# Reshaping a minibinder against a cytochrome c domain

The binder covers a patch of a bacterial cytochrome c domain-containing protein where histidine-bearing helices meet loops rich in proline and aromatic residues. A basic loop and a helix near the target's C-terminus complete the site.

Target: MRLAWPLFLLLAACGEKPPDPAQLALGVKLYAEHCASCHGAKLEGQPNWRKRLPNGRFPAPPHDDSGHTWHHPDEVLIGITKHGLVPPYGPPGYESDMPGFAGKLSDDEIRAVLAYIESHWSADVRKLRGEMLRGRSN

Starting 65-residue binder: TEDELFERYEDLLEAFAYKYGHIITYEEQLEAFAKAYRAKTGLEDSEESAEIARILLNRFFFPGI

Folding the sequences together gives this model.
Amino acid sequence: MRLAWPLFLLLAACGEKPPDPAQLALGVKLYAEHCASCHGAKLEGQPNWRKRLPNGRFPAPPHDDSGHTWHHPDEVLIGITKHGLVPPYGPPGYESDMPGFAGKLSDDEIRAVLAYIESHWSADVRKLRGEMLRGRSN
Amino acid sequence: TEDELFERYEDLLEAFAYKYGHIITYEEQLEAFAKAYRAKTGLEDSEESAEIARILLNRFFFPGI
């Protein structure tokens, strides 16, 4: 029976669970509402995001493979999303236009946004990030 | 200039991110990168080398996130 054997094949895909479709759908809506105006509807960031603006701040970076979002553990991404670019996860005294979302988005809503962002990363990025997160510095 | 420094050491930051991107706190990440920067450049630990390391790290990991 077709339904039975596809589930068995999915169990053979070790290391990463498929995202929850409801969580992804929530992430799509919340990203559009809270993130896309700065980070781009296609996660592409602002033009010239790698260079400082005249006020010394950086434009919003991409969240896709081309940015640096995937270089962070989820704990760091959640902490920065909740509280902004502040210690312990962000630098002290750092000037940024990125707000903290605590009080606007629940923890589960932040996780949904991150799941949506992460769904855009290539297989190669996901593999490299998994190796990075496992601490293969030894 | 800062732009020139960042272009010069971006590959170092990429390699660092791969090896040490599991670090959770900013202070540990900065300490690890400052050591990598000094090892790459041959510079001794100084206020100047520490400040350059901070500028490079912040620009790579936290450019407005």

All structures and outcomes here come from computation, and none from measurement. Each step mutates the parent, the best design so far. Mutated residues always belong to the binder, and target residues are labelled as such.

## Step 1: K19->T and F60->S

K19 in helix 1 rests against target S137, and F60 in helix 3 against target H68 and H71. The variant is predicted to bind more weakly than the parent, which is kept. T19 finds no stable partner, and S60 only grazes target H68. Losing a ring that covered two histidines is a plausible cause.

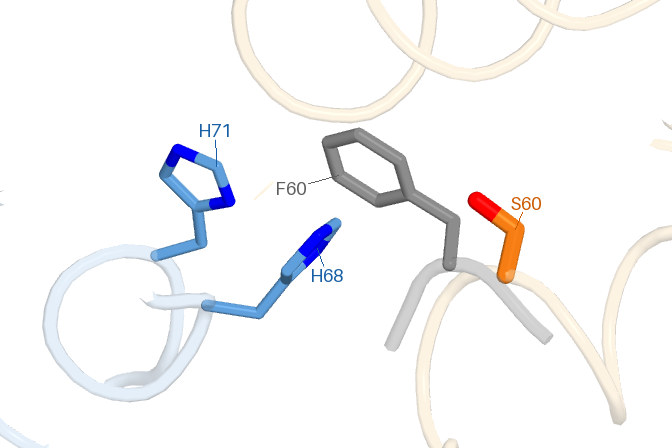
F60->S beside target H68 and H71, with the old side chain gray, the new one orange and target residues blue. Each close-up shows one of several predicted models, with close polar atoms joined by dashes; the text follows the consensus of the predictions, so the two can differ.

## Step 2: E2->Y, E14->F and F61->Q

In helix 1, E2 forms a salt bridge with target R52, and E14 brushes target H71. F61 in helix 3 lies against target H71 and H72. The predicted effect is much weaker binding, so the parent stands. The variant cannot be placed reliably, leaving no contacts to explain the loss.

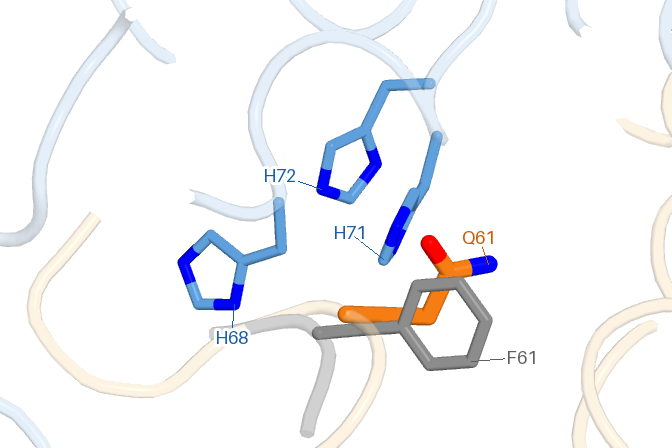
F61->Q with target H68, H71 and H72.

## Step 3: F62->Y, P63->A and I65->S

F62 ends helix 3 among target H72, I80, L85, G90, P91 and Y94. In the tail, P63 meets target F58 and P61, and I65 meets target H39, I80 and L85. These mutations are predicted to make the binder bind better, and all enter the parent. Y62 keeps most of the pocket, while the A63 backbone and S65 hydrogen-bond to target H68. Any of the three could contribute.

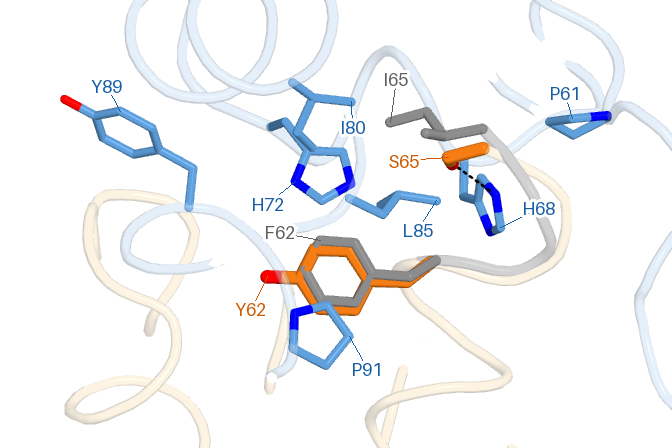
F62->Y and I65->S among target H68, H72, I80, L85 and P91.

## Step 4: T1->G, Y18->R and K19->R

T1 has no lasting contact. In helix 1, Y18 touches target L128 and M132 and hydrogen-bonds to target E131, while K19 skims target R136. The computed verdict is beneficial, giving a new parent. G1 remains free and both arginines make only glancing contacts, so the interface does not explain the gain.

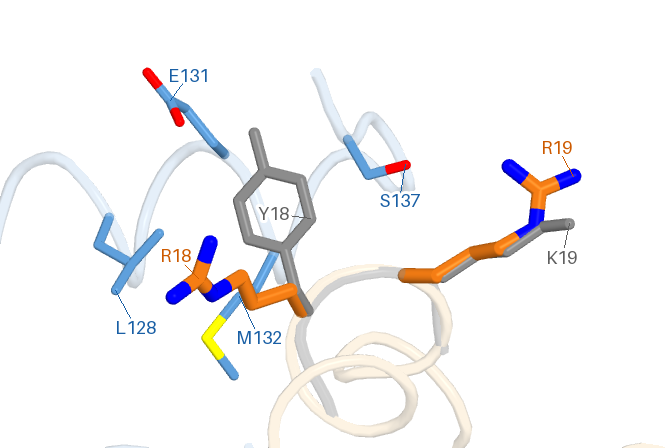
Y18->R and K19->R near target L128, E131, M132 and S137.

## Step 5: I24->V, A63->P and S65->I

Loop residue I24 sits against target P73, E75, V76 and Y89, while A63 and S65 hydrogen-bond to target H68. Modelled binding holds about steady, and the parent stays. V24 loses target Y89, and the restored tail gives up both bonds to target H68. Those bonds seem dispensable, which points tentatively to Y62 as the source of the gain in step 3.

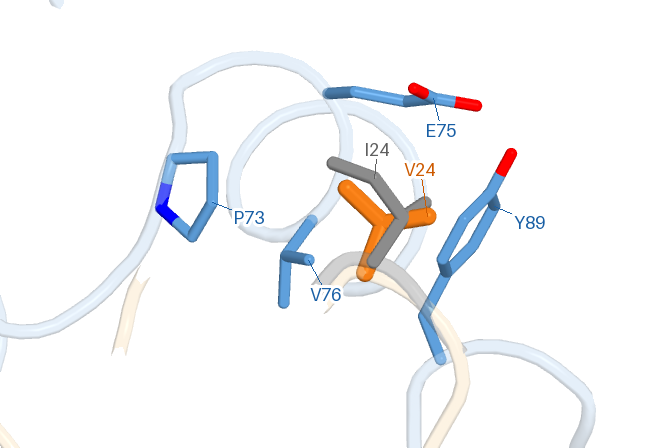
I24->V with target P73, E75, V76 and Y89.

## Step 6: H22->S, R59->N and Y62->W

Loop residue H22 touches target L133 and G135. R59 in helix 3 meets target F58 and hydrogen-bonds to the target R50 backbone, and Y62 fills its pocket. Should the binder carry these mutations, its predicted affinity will fall sharply, so they are dropped. No dependable complex emerges. Tryptophan may be too large for the pocket, but it is not tested alone.

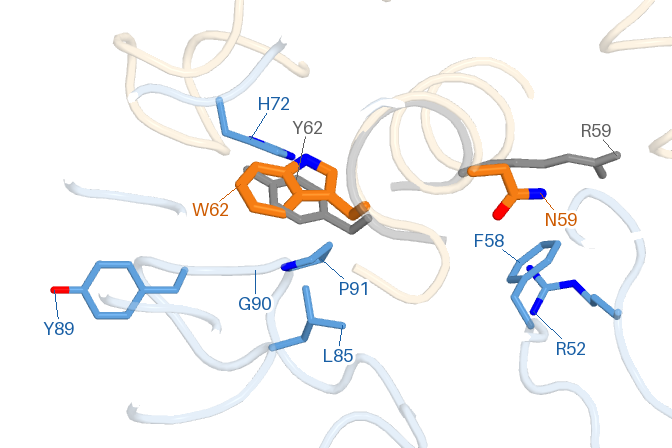
Y62->W and R59->N with target R52, F58, H72, L85 and P91.

## Step 7: G21->N, H22->Y and N58->Y

Loop residue G21 grazes target H71, P73, M132 and L133, next to H22 on target L133 and G135. N58 in helix 3 touches target P91 and Y94. The variant is expected to bind far more weakly, and is set aside. N21 hydrogen-bonds to the target M132 backbone, Y22 shifts to target R136, and Y58 adds target F58. Backbone bonds to target H68 disappear, suggesting that a bulkier loop disturbs the fit elsewhere.

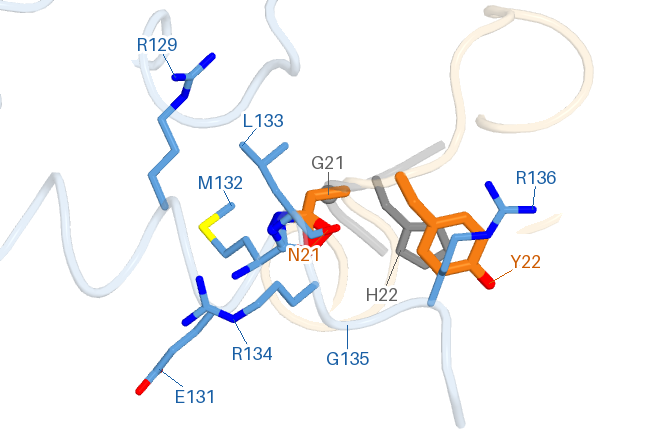
G21->N and H22->Y beside target M132, L133, G135 and R136.

## Step 8: A17->S and F60->D

A17 in helix 1 and F60 both lean on target H71. The expected effect is much weaker binding, and the parent remains. S17 makes only light contact. D60 hydrogen-bonds to target H71 and H72, but binder F61 loses target H71. The new bonds may not repay the cost of burying a charge and removing a ring.

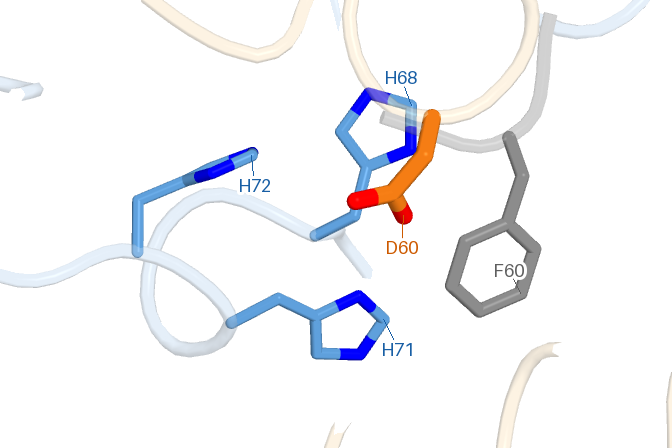
F60->D with target H68, H71 and H72.

## Step 9: R19->N, H22->L and A63->L

R19 skims target G135 and S137, H22 meets target L133 and G135, and A63 meets target F58 and H68. The prediction is that this set makes the binder bind far worse, so it is discarded. L63 reaches target W49, F58 and P61, but the tail loses hydrogen bonds, N19 has no partner, and L22 hardly reaches the target. These losses probably outweigh the added packing.

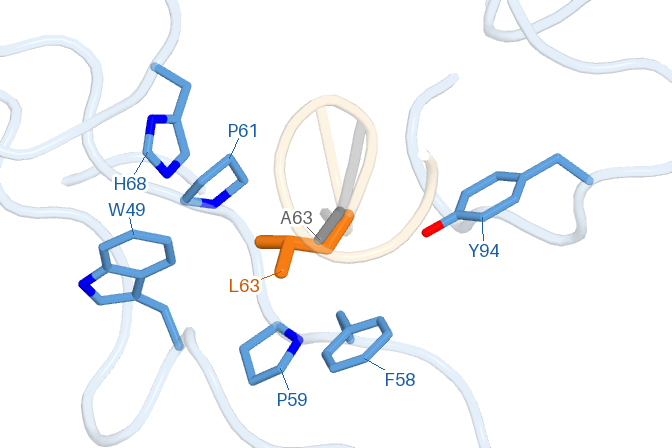
A63->L among target W49, F58, P61 and H68.

## Step 10: I24->V and R59->L

I24 covers target P73, E75, V76 and Y89. R59 engages target R50 and F58, close to the positive charge of target R52. The computed verdict is roughly inconsequential, and the parent is retained. V24 again loses target Y89, and L59 keeps only target F58. Relief of charge repulsion may offset the lost hydrogen bond.

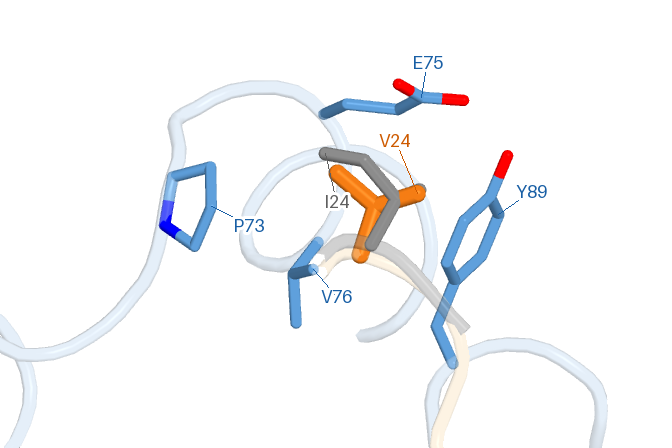
I24->V beside target P73, E75, V76 and Y89.

## Step 11: E2->D, G21->L and R59->M

E2 pairs with target R52, G21 lies near target M132, and R59 meets target R50 and F58. Modelled binding drops steeply, leaving the parent in place. D2 keeps the salt bridge, while M59 loses target F58. L21 presses against target H71, M132 and L133 as binder H22 loses its contacts, so leucine may displace its neighbour.

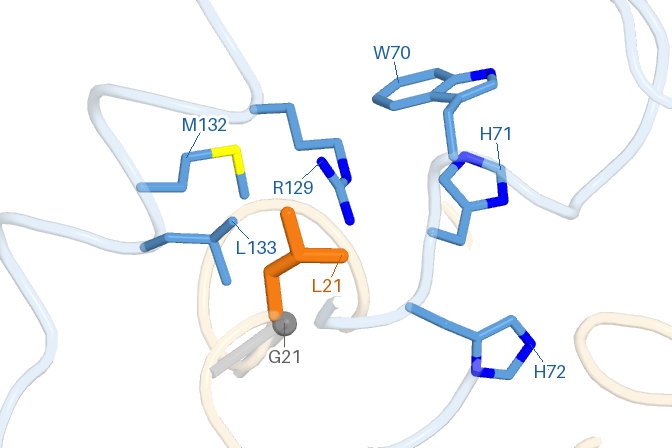
G21->L among target H71, M132 and L133.

## Step 12: D3->A, G21->L and F61->Q

D3 in helix 1 forms a salt bridge with target K51, G21 brushes target H71, and F61 covers target H71 and H72. With these mutations, affinity is expected to fall greatly, and none is kept. The salt bridge vanishes, and L21 contacts target H71 and M132. Q61 adds hydrogen bonds, but binder I24 and Y62 lose some packing. Both crowding and ring loss may contribute.

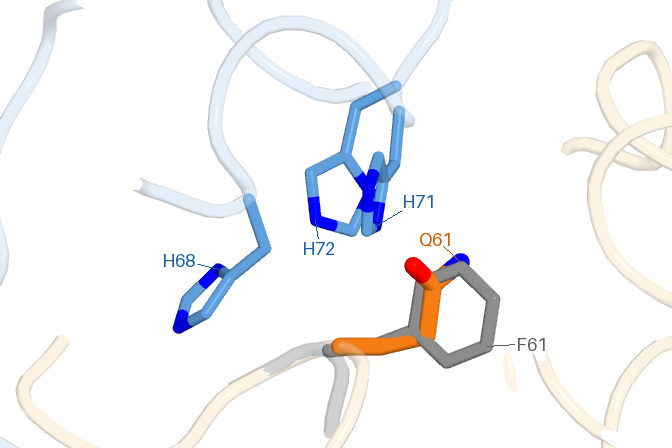
F61->Q beside target H68, H71 and H72.

## Step 13: A17->G, G21->R and N58->D

A17 rests on target H71, G21 lies close by, and N58 touches target P91 and Y94. The variant is predicted to bind far more weakly, so the parent stands. D58 keeps the same partners, whereas G17 and R21 make only faint contacts. Glycine may destabilize helix 1, and arginine may not fit where glycine did.

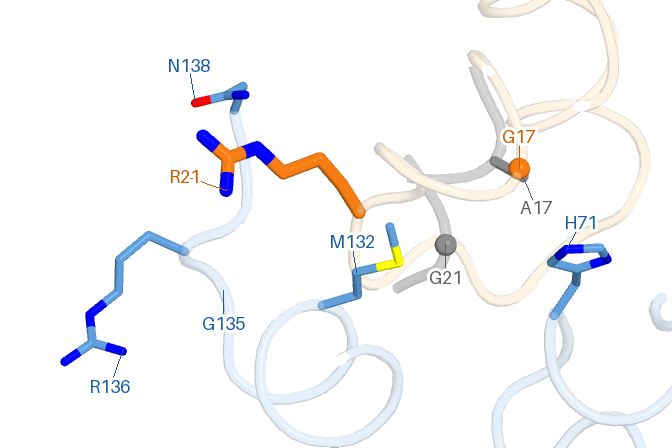
G21->R and A17->G near target H71, M132, G135 and N138.

## Step 14: Q29->K and G64->Y

Q29 in helix 2 has no stable partner, and G64 in the tail hovers near target F58, P59, A60, P61 and Y94. The predicted effect is stronger binding, and both mutations enter the parent. Y64 nestles among target H39, P59, A60, P61, D97 and M98, while K29 only brushes target H71 and H72. Filling that hollow plausibly outweighs the loss of hydrogen bonds to target H68, although neither mutation is tested alone.

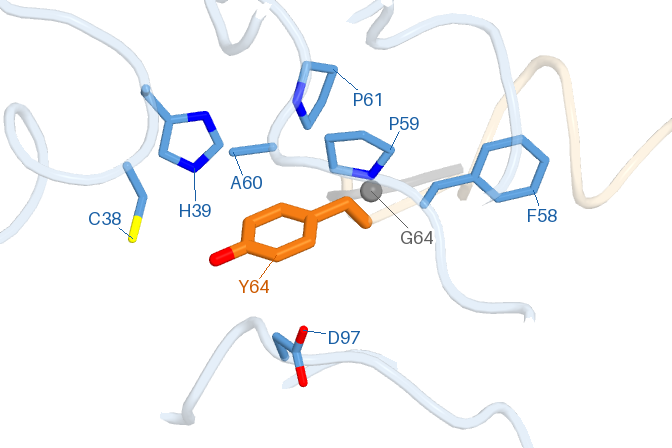
G64->Y among target H39, P59, A60, P61 and D97.

## Step 15: H22->Q, Y26->I and R59->I

H22 meets target L133 and G135, and R59 meets target R50 and F58. Y26 in helix 2 lies across target G90, P91 and P92, with a backbone hydrogen bond to target P88. The set is predicted to make binding far worse and is dropped. No reliable placement is found. Aromatic rings stack well on proline, so losing Y26 is one possible cause.

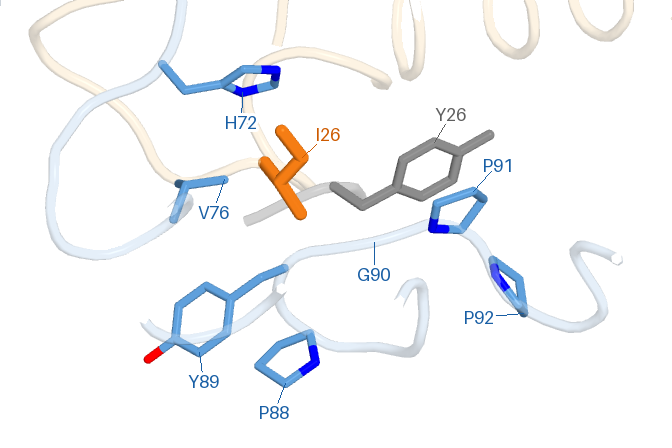
Y26->I, with the variant overlaid on the parent's pose, near target P88, G90, P91 and P92.

## Step 16: E14->T, G21->Q and Y62->W

E14 and G21 both graze target H71, while Y62 contacts target H72, I80, L85, G90 and P91. The computed verdict is strongly detrimental, and the parent stays. T14 changes little, and Q21 presses on target H71, R129 and M132. W62 leaves the pocket for target F58, H68 and Y94, consistent with an oversized ring.

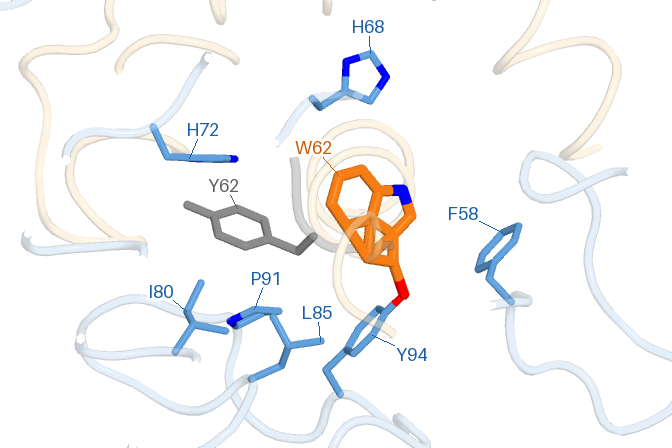
Y62->W with target F58, H68, H72, I80, L85 and Y94.

## Step 17: H22->N, R59->Y and Y64->W

H22 touches target L133 and G135, R59 touches target R50 and F58, and Y64 occupies its hollow. Modelled binding drops, so the parent is kept. N22 loses target G135, and Y59 lies against target R50, whose salt bridge with binder E10 disappears. W64 trades target H39 and D97 for target L85 and Y94. Any of these shifts could account for the decline.

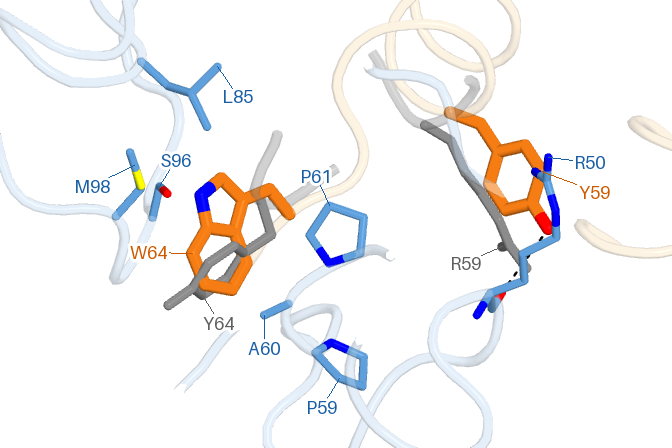
Y64->W and R59->Y with target R50, P59, P61, L85 and M98.

## The resulting design

The best design is the parent from step 14, carrying T1->G, Y18->R, K19->R, Q29->K, F62->Y, P63->A, G64->Y and I65->S. It is predicted to bind far better than the starting design, with a confidently modelled interface.

Final sequence: GEDELFERYEDLLEAFARRYGHIITYEEKLEAFAKAYRAKTGLEDSEESAEIARILLNRFFYAYS

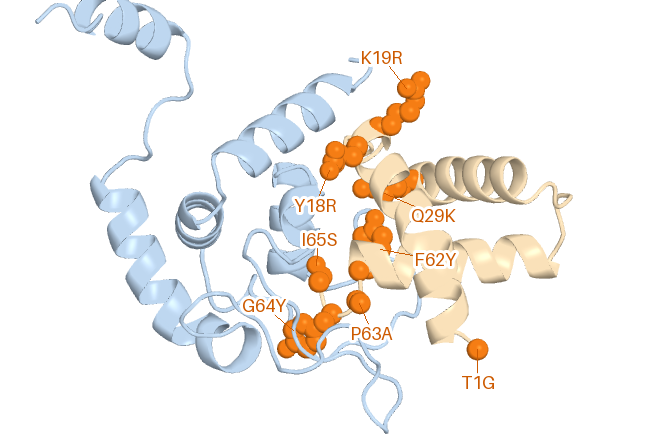
The final complex, with the target pale blue, the binder pale orange and side chains that differ from the start as orange spheres.

## What this target wants

The predictions favor an aromatic cluster at the binder's C-terminal end: phenylalanines at 60 and 61 over the target histidines, tyrosine at 62 against target I80, L85 and P91, and tyrosine at 64 beside target P61 and M98. Binder Y26 covers the proline-rich loop, H22 meets the C-terminal helix, and acidic residues at 2, 3 and 10 pair with the basic loop. Position 24 appears to accept isoleucine or valine, 59 arginine or leucine, and 63 alanine or proline.

The predictions disfavor anything larger than glycine at 21, replacements for H22, polar residues at 60 or 61, and tryptophan at 62, although each pattern comes from combined mutations. Overall, they favor well-fitted rings over extra hydrogen bonds.